Interviewer: What chemical problem does this site on the bacterial MmcQ/YjbR family DNA-binding protein pose?

Designer: It mixes aromatic rings with charged side chains, so a binder must cover greasy surface without stranding charges away from water or a partner. Every structure here is computed, and each effect reflects a model's assessment of the interface, not a measurement.

Interviewer: The target reads: MPLSFADVREMALALPGVGEGTSYGTPALKLGKKMLARLKEDGETLVIKLGFDERDMLMEAAPESFFITEHYRAYPYVLVRLAHVHPPTLRRLIEQAWREAAPKRLLQAFEGRGSASPKAGAAPLRRSRVRRPCAG

The starting minibinder reads: QYIFEEVLRRAKEKGIDFDEAMFEFVEENPEAYRKLVEKYGGDPKAVYKALKKMAEAYEAAEEAQ

Predicted structure:
Amino acid sequence: MPLSFADVREMALALPGVGEGTSYGTPALKLGKKMLARLKEDGETLVIKLGFDERDMLMEAAPESFFITEHYRAYPYVLVRLAHVHPPTLRRLIEQAWREAAPKRLLQAFEGRGSASPKAGAAPLRRSRVRRPCAG
Amino acid sequence: QYIFEEVLRRAKEKGIDFDEAMFEFVEENPEAYRKLVEKYGGDPKAVYKALKKMAEAYEAAEEAQ
């Protein structure tokens, strides 16, 4: 089943702090001012933030879903054909873009979602951890 | 450097990130960009990586004050 930008919105808006705005006159999904993804003017292609090495690997592995144009060659983005991309793959890429943009506090809250306020406090997942500040 | 400072100013004024601001600047100022690419041996990725590193250093310095 082909994905649409509505599916992208649902995936991205589920992440803490993500909102919708515009970039270049088309819808964009942002964390604060940081653009994670935007829809291209054709309404069928998503531009998503992704490092150069990983985008090259995806374009080699799944060229029917991932590509770039000359305009994007020098920037860390990949273009995604929403009609062809595997939905779990896109969800992972959206989450990855969010993780790279998120400040530490927001990332920590995300890591603890579903049980974010256990009596164990802010300590890691260990039950007997004593709460103390750590330099590092 | 003039281009770096202009991209930063654009990012702050428009409330967009550095990458988006640089993408916009390059589209609006192809001649200035071309000259900058020449200084980096004709390598647009090298330009992006250099300016991004400067932007990250600038942000780190502002957080440390």

How do they meet?

Designer: The binder's loop residue Asp17 and its helix 2 residues Asp19 and Glu20 make polar contacts, while helices 2 and 4 lean on the target's aromatic rings. The best design so far serves as the template for each mutant.

Interviewer: What about changing the binder's phenylalanine 23 to tyrosine and glutamate 24 to isoleucine?

Designer: That mutant is predicted to bind more weakly. In helix 2, Phe23 rests against target Tyr24, His71, Tyr72 and Tyr75, while Glu24 only grazes target Tyr24. The mutant has no reliable placement, and the edits' effects cannot be separated.

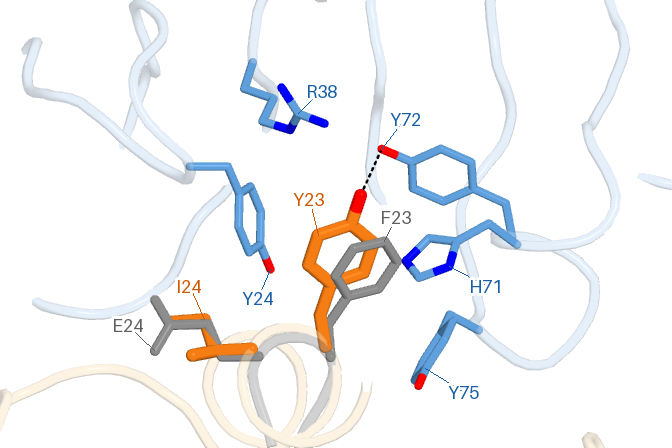
Phenylalanine 23 to tyrosine and glutamate 24 to isoleucine near target Tyr24, His71, Tyr72 and Tyr75, with old side chains gray, new ones orange and target residues blue. Here and below, any dashes link polar atoms that lie close in one sampled model; the text counts only contacts that most of the models share.

Interviewer: And lysine 45 to arginine, in helix 4?

Designer: A weaker binder is expected. Lys45 lies against target Phe52, near the like-charged target Arg55. Arginine keeps the charge, but its position is too uncertain to explain the loss.

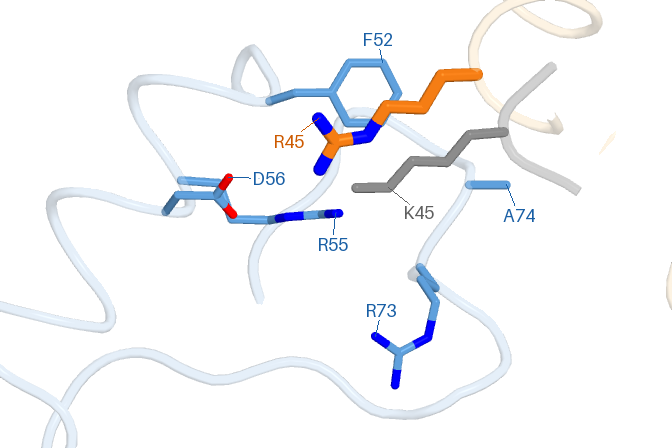
Lysine 45 to arginine near target Phe52, Arg55 and Asp56.

Interviewer: Methionine 22 to tryptophan, in helix 2?

Designer: It is computed to be strongly unfavorable. Met22 touches target Tyr75; with tryptophan, no dependable complex emerges. The rigid double ring may be harder to accommodate.

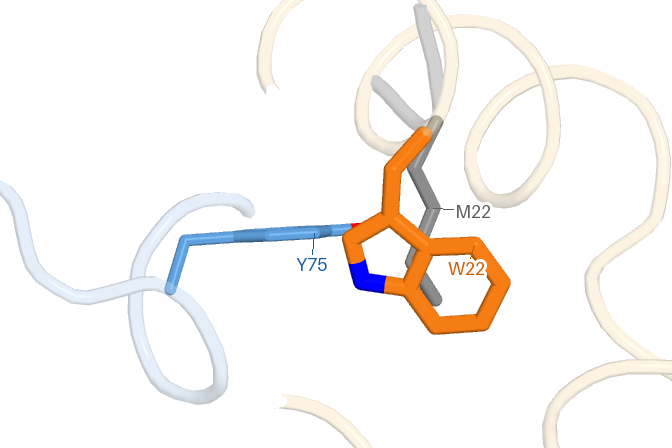
Methionine 22 to tryptophan beside target Tyr75.

Interviewer: What does phenylalanine 23 to methionine do?

Designer: The mutant is predicted to bind much more tightly and becomes the template. Met23 keeps target His71, Tyr72 and Tyr75 and trades Tyr24 for Tyr77, which binder Asp19 now also touches. A flexible, nonpolar chain probably fits among these rings better than another ring does.

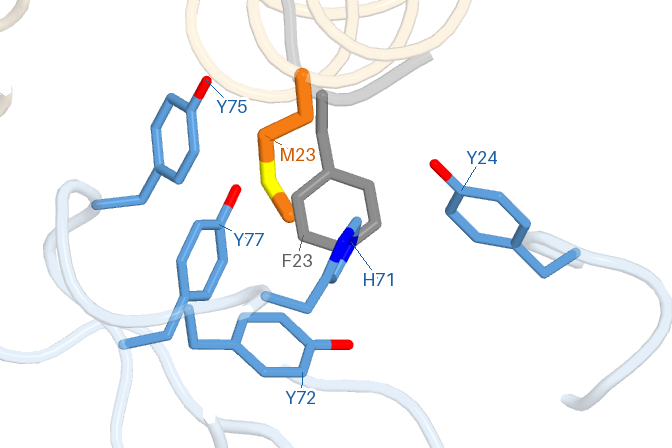
Phenylalanine 23 to methionine among target Tyr24, His71, Tyr72, Tyr75 and Tyr77.

Interviewer: How about glutamate 27 to aspartate, lysine 39 to glutamine and glutamate 56 to aspartate?

Designer: Together they are expected to make a stronger binder, and all three carry forward. In helix 2, Glu27 only brushes target His71, whereas the shorter Asp27 hydrogen bonds to it. Binder positions 39 and 56 make no lasting target contact before or after. The new bond is a plausible cause, but is not isolated.

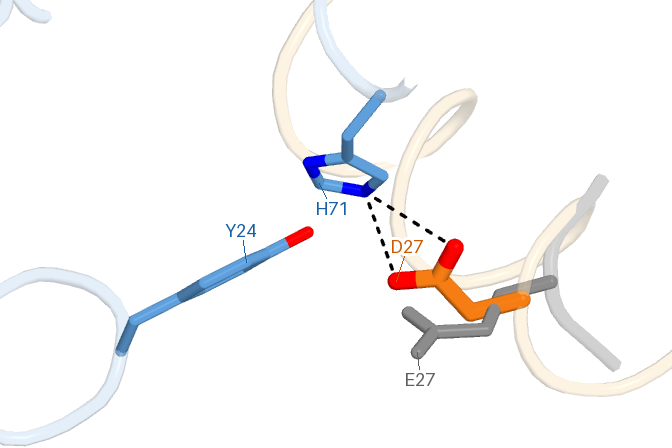
Glutamate 27 to aspartate near target Tyr24 and His71.

Interviewer: Methionine 22 to leucine, with lysine 45 to arginine?

Designer: The pair is computed to be unfavorable. Leu22 still touches target Tyr75, and Arg45 adds a salt bridge to target Asp56. However, binder Asp17 loses its bridge to target Lys49, and Met23 leaves target His71, which may offset the gain.

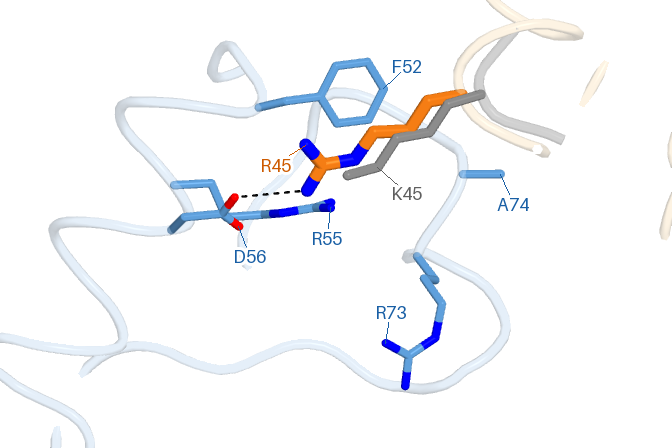
Lysine 45 to arginine beside target Phe52, Arg55 and Asp56.

Interviewer: And proline 44 to leucine, with lysine 45 to arginine?

Designer: Tighter binding is predicted, making this the new template. In helix 4, Pro44 hardly reaches target Ala74, while Leu44 nestles against both Arg73 and Ala74. Arg45 bridges to target Asp56, and binder Asp19 gains a hydrogen bond to target Tyr77.

There are costs: binder Asp17 loses its salt bridge, Met23 leaves target Tyr72, Asp27 loses its hydrogen bond, and Lys52 approaches the like-charged target Lys49. Leucine's added packing may tip the balance, though it is not tested alone.

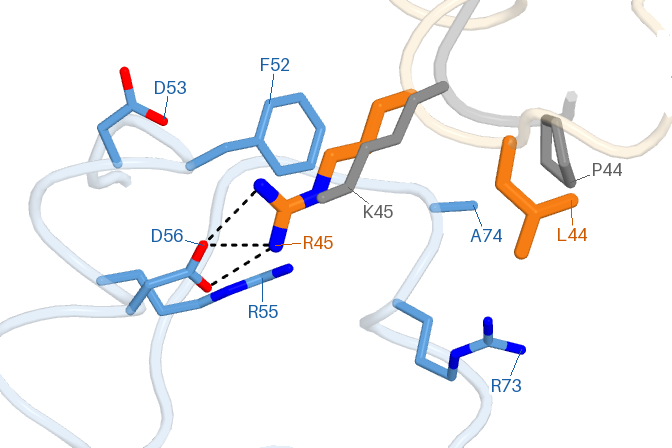
Proline 44 to leucine and lysine 45 to arginine near target Phe52, Asp56, Arg73 and Ala74.

Interviewer: What happens with aspartate 19 to valine?

Designer: This mutant is expected to be a weaker binder. Asp19 forms a salt bridge with target Lys49 and a hydrogen bond with Tyr77. Valine touches that tyrosine but can make neither bond, which likely explains the decline.

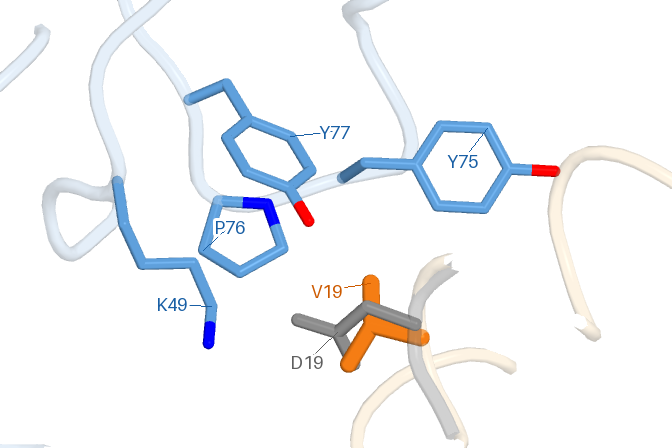
Aspartate 19 to valine near target Lys49 and Tyr77.

Interviewer: Methionine 22 to tryptophan, on the current template?

Designer: It is predicted to bind more weakly. Trp22 keeps methionine's contact with target Tyr75, but binder Tyr48 loses its own. The larger ring may crowd a surface they share.

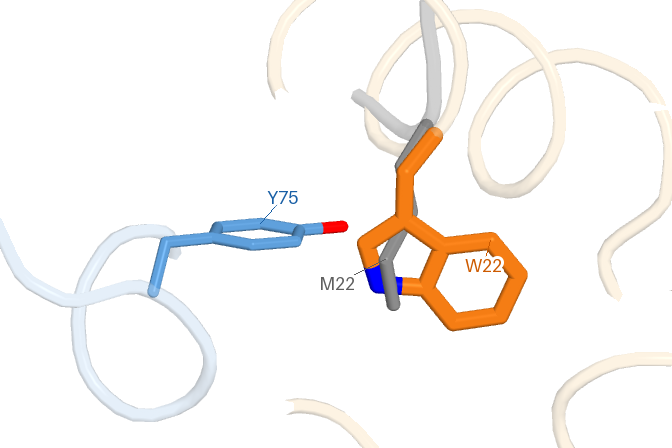
Methionine 22 to tryptophan next to target Tyr75.

Interviewer: Tyrosine 48 to methionine, in helix 4?

Designer: A much weaker binder is expected. Tyr48 spans target Phe52, Tyr75 and Pro76, and the mutant cannot be placed with confidence. That patch seems to need a broad, flat ring.

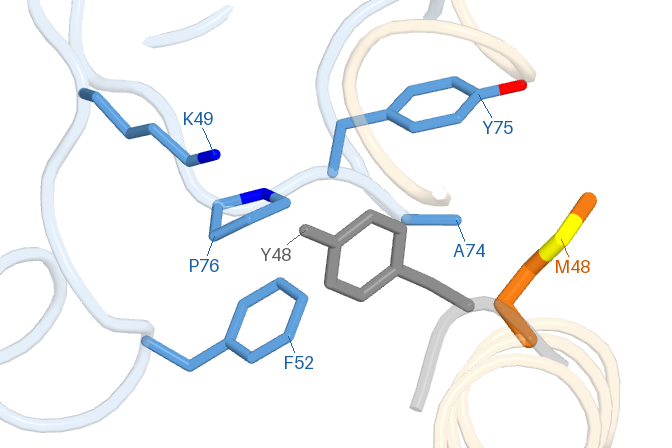
Tyrosine 48 to methionine near target Phe52, Tyr75 and Pro76.

Interviewer: What of aspartate 17 to proline, methionine 23 to glutamate and tyrosine 48 to methionine?

Designer: The combination is computed to be highly unfavorable, with no trustworthy arrangement. Asp17 hydrogen bonds to the backbone of target Lys33 and Met35, and proline lacks both a backbone NH and a polar side chain. Glu23 would put charge among the target's rings. Yet the Tyr48 edit alone is already predicted to be very costly, so the others' share is unknown.

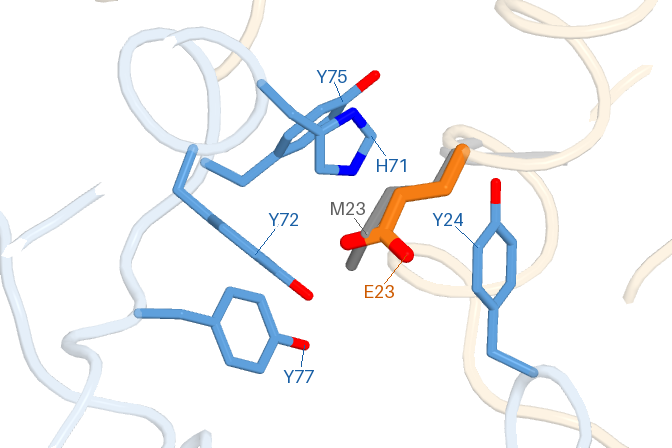
Methionine 23 to glutamate, laid onto the template's pose, among target His71, Tyr72, Tyr75 and Tyr77.

Interviewer: Arginine 45 to tyrosine?

Designer: Predicted binding is much weaker. Tyr45 still lies against target Phe52 and avoids the repulsion from Arg55, but gives up the bridge to Asp56. Binder Asp19 also loses its hydrogen bond to target Tyr77. These losses apparently outweigh gains elsewhere, including binder Asp17's restored salt bridge.

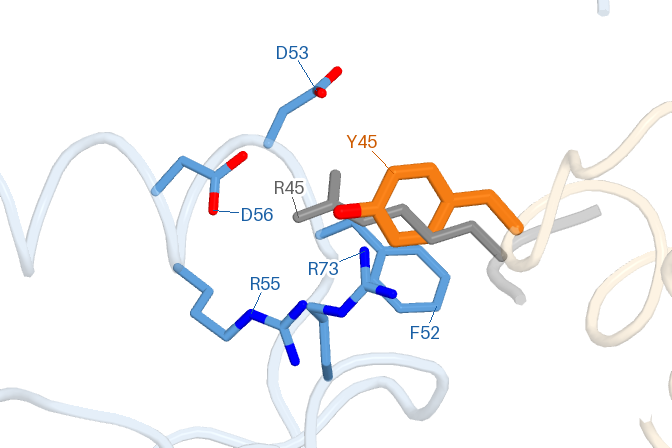
Arginine 45 to tyrosine near target Phe52, Arg55 and Asp56.

Interviewer: And aspartate 27 to leucine?

Designer: That edit is computed to be very unfavorable. In this template Asp27 only skims target His71, and Leu27 makes no persistent contact. Binder Asp17 even regains its bridge to target Lys49, so the contacts do not explain the drop.

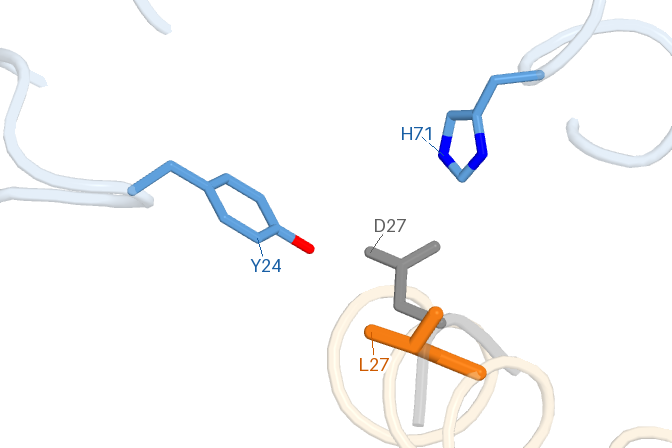
Aspartate 27 to leucine near target Tyr24 and His71.

Interviewer: How does aspartate 19 to leucine fare?

Designer: It is predicted to bind more weakly. Leu19 touches target Lys49, Tyr75, Pro76 and Tyr77, but forfeits aspartate's polar bonds. As with valine, binder Asp17 loses its bond to target Met35, and Tyr48 leaves target Tyr75. Extra nonpolar contact seems a poor substitute for the carboxylate.

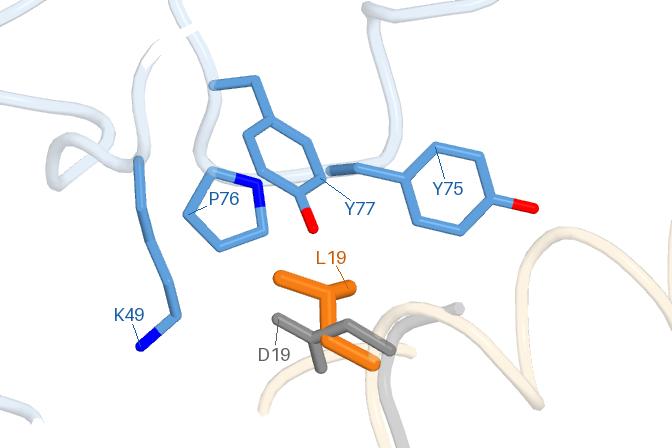
Aspartate 19 to leucine among target Lys49, Tyr75, Pro76 and Tyr77.

Interviewer: Glycine 15 to tyrosine, tyrosine 48 to histidine and lysine 52 to glutamate?

Designer: The result is expected to be a far weaker binder, and its position is unresolved. The loop's Gly15 just grazes target Lys33. Glu52 could in principle attract target Lys49, while His48 offers a smaller, more polar ring. Losing Tyr48 is a likely cause, but any of the three may contribute.

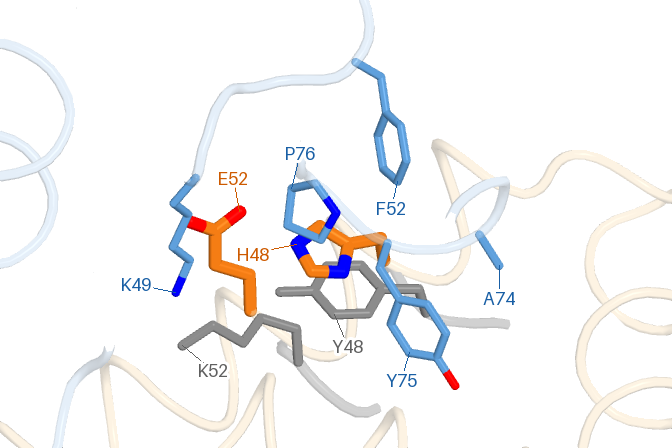
Tyrosine 48 to histidine and lysine 52 to glutamate near target Lys49, Phe52, Tyr75 and Pro76.

Interviewer: Leucine 44 to tryptophan, with arginine 45 to proline?

Designer: This mutant is predicted to bind far more weakly. Trp44 keeps target Arg73 and Ala74, and Pro45 keeps Phe52, but the bridge to target Asp56 disappears, as with Tyr45. Proline may also distort helix 4, and tryptophan's part is unclear.

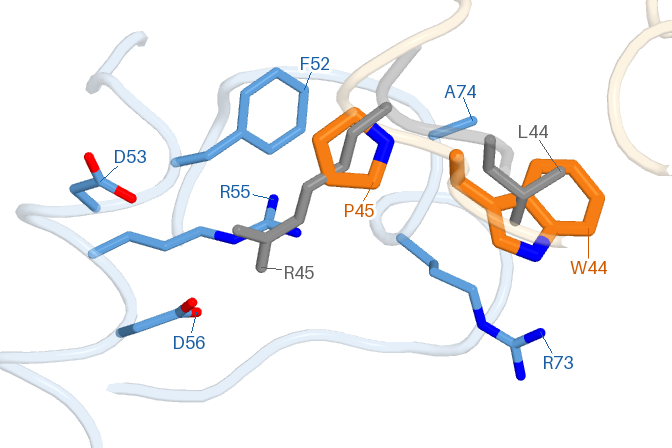
Leucine 44 to tryptophan and arginine 45 to proline near target Phe52, Asp56, Arg73 and Ala74.

Interviewer: Which design comes out best overall?

Designer: The template carrying Met23, Asp27, Gln39, Leu44, Arg45 and Asp56. It has a confidently modelled interface and is predicted to bind much more tightly than the starting design.

Its sequence is: QYIFEEVLRRAKEKGIDFDEAMMEFVDENPEAYRKLVEQYGGDLRAVYKALKKMADAYEAAEEAQ

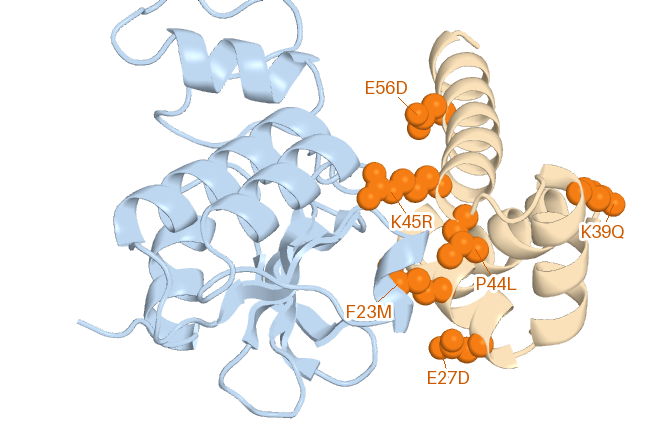
The final complex, with the target pale blue, the binder pale orange and side chains that differ from the start as orange spheres.

Interviewer: So what does this target want from a binder?

Designer: The predictions favor a nonpolar center with well-placed charges around it. Binder Tyr48 supplies a broad ring across target Phe52, Tyr75 and Pro76, while flexible methionines at 22 and 23 meet the target's tyrosines. Asp19 provides a carboxylate for target Lys49 and Tyr77. Arg45 reaches target Asp56, but is favored only in the company of Leu44, which covers target Arg73 and Ala74. Binder Asp17 and Glu20 retain polar contacts, though neither is tested alone.

The predictions argue against tryptophan at binder position 22, greasy replacements for Asp19 or Asp27, giving up Arg45's salt bridge once it is established, and exchanging Tyr48 for a smaller side chain.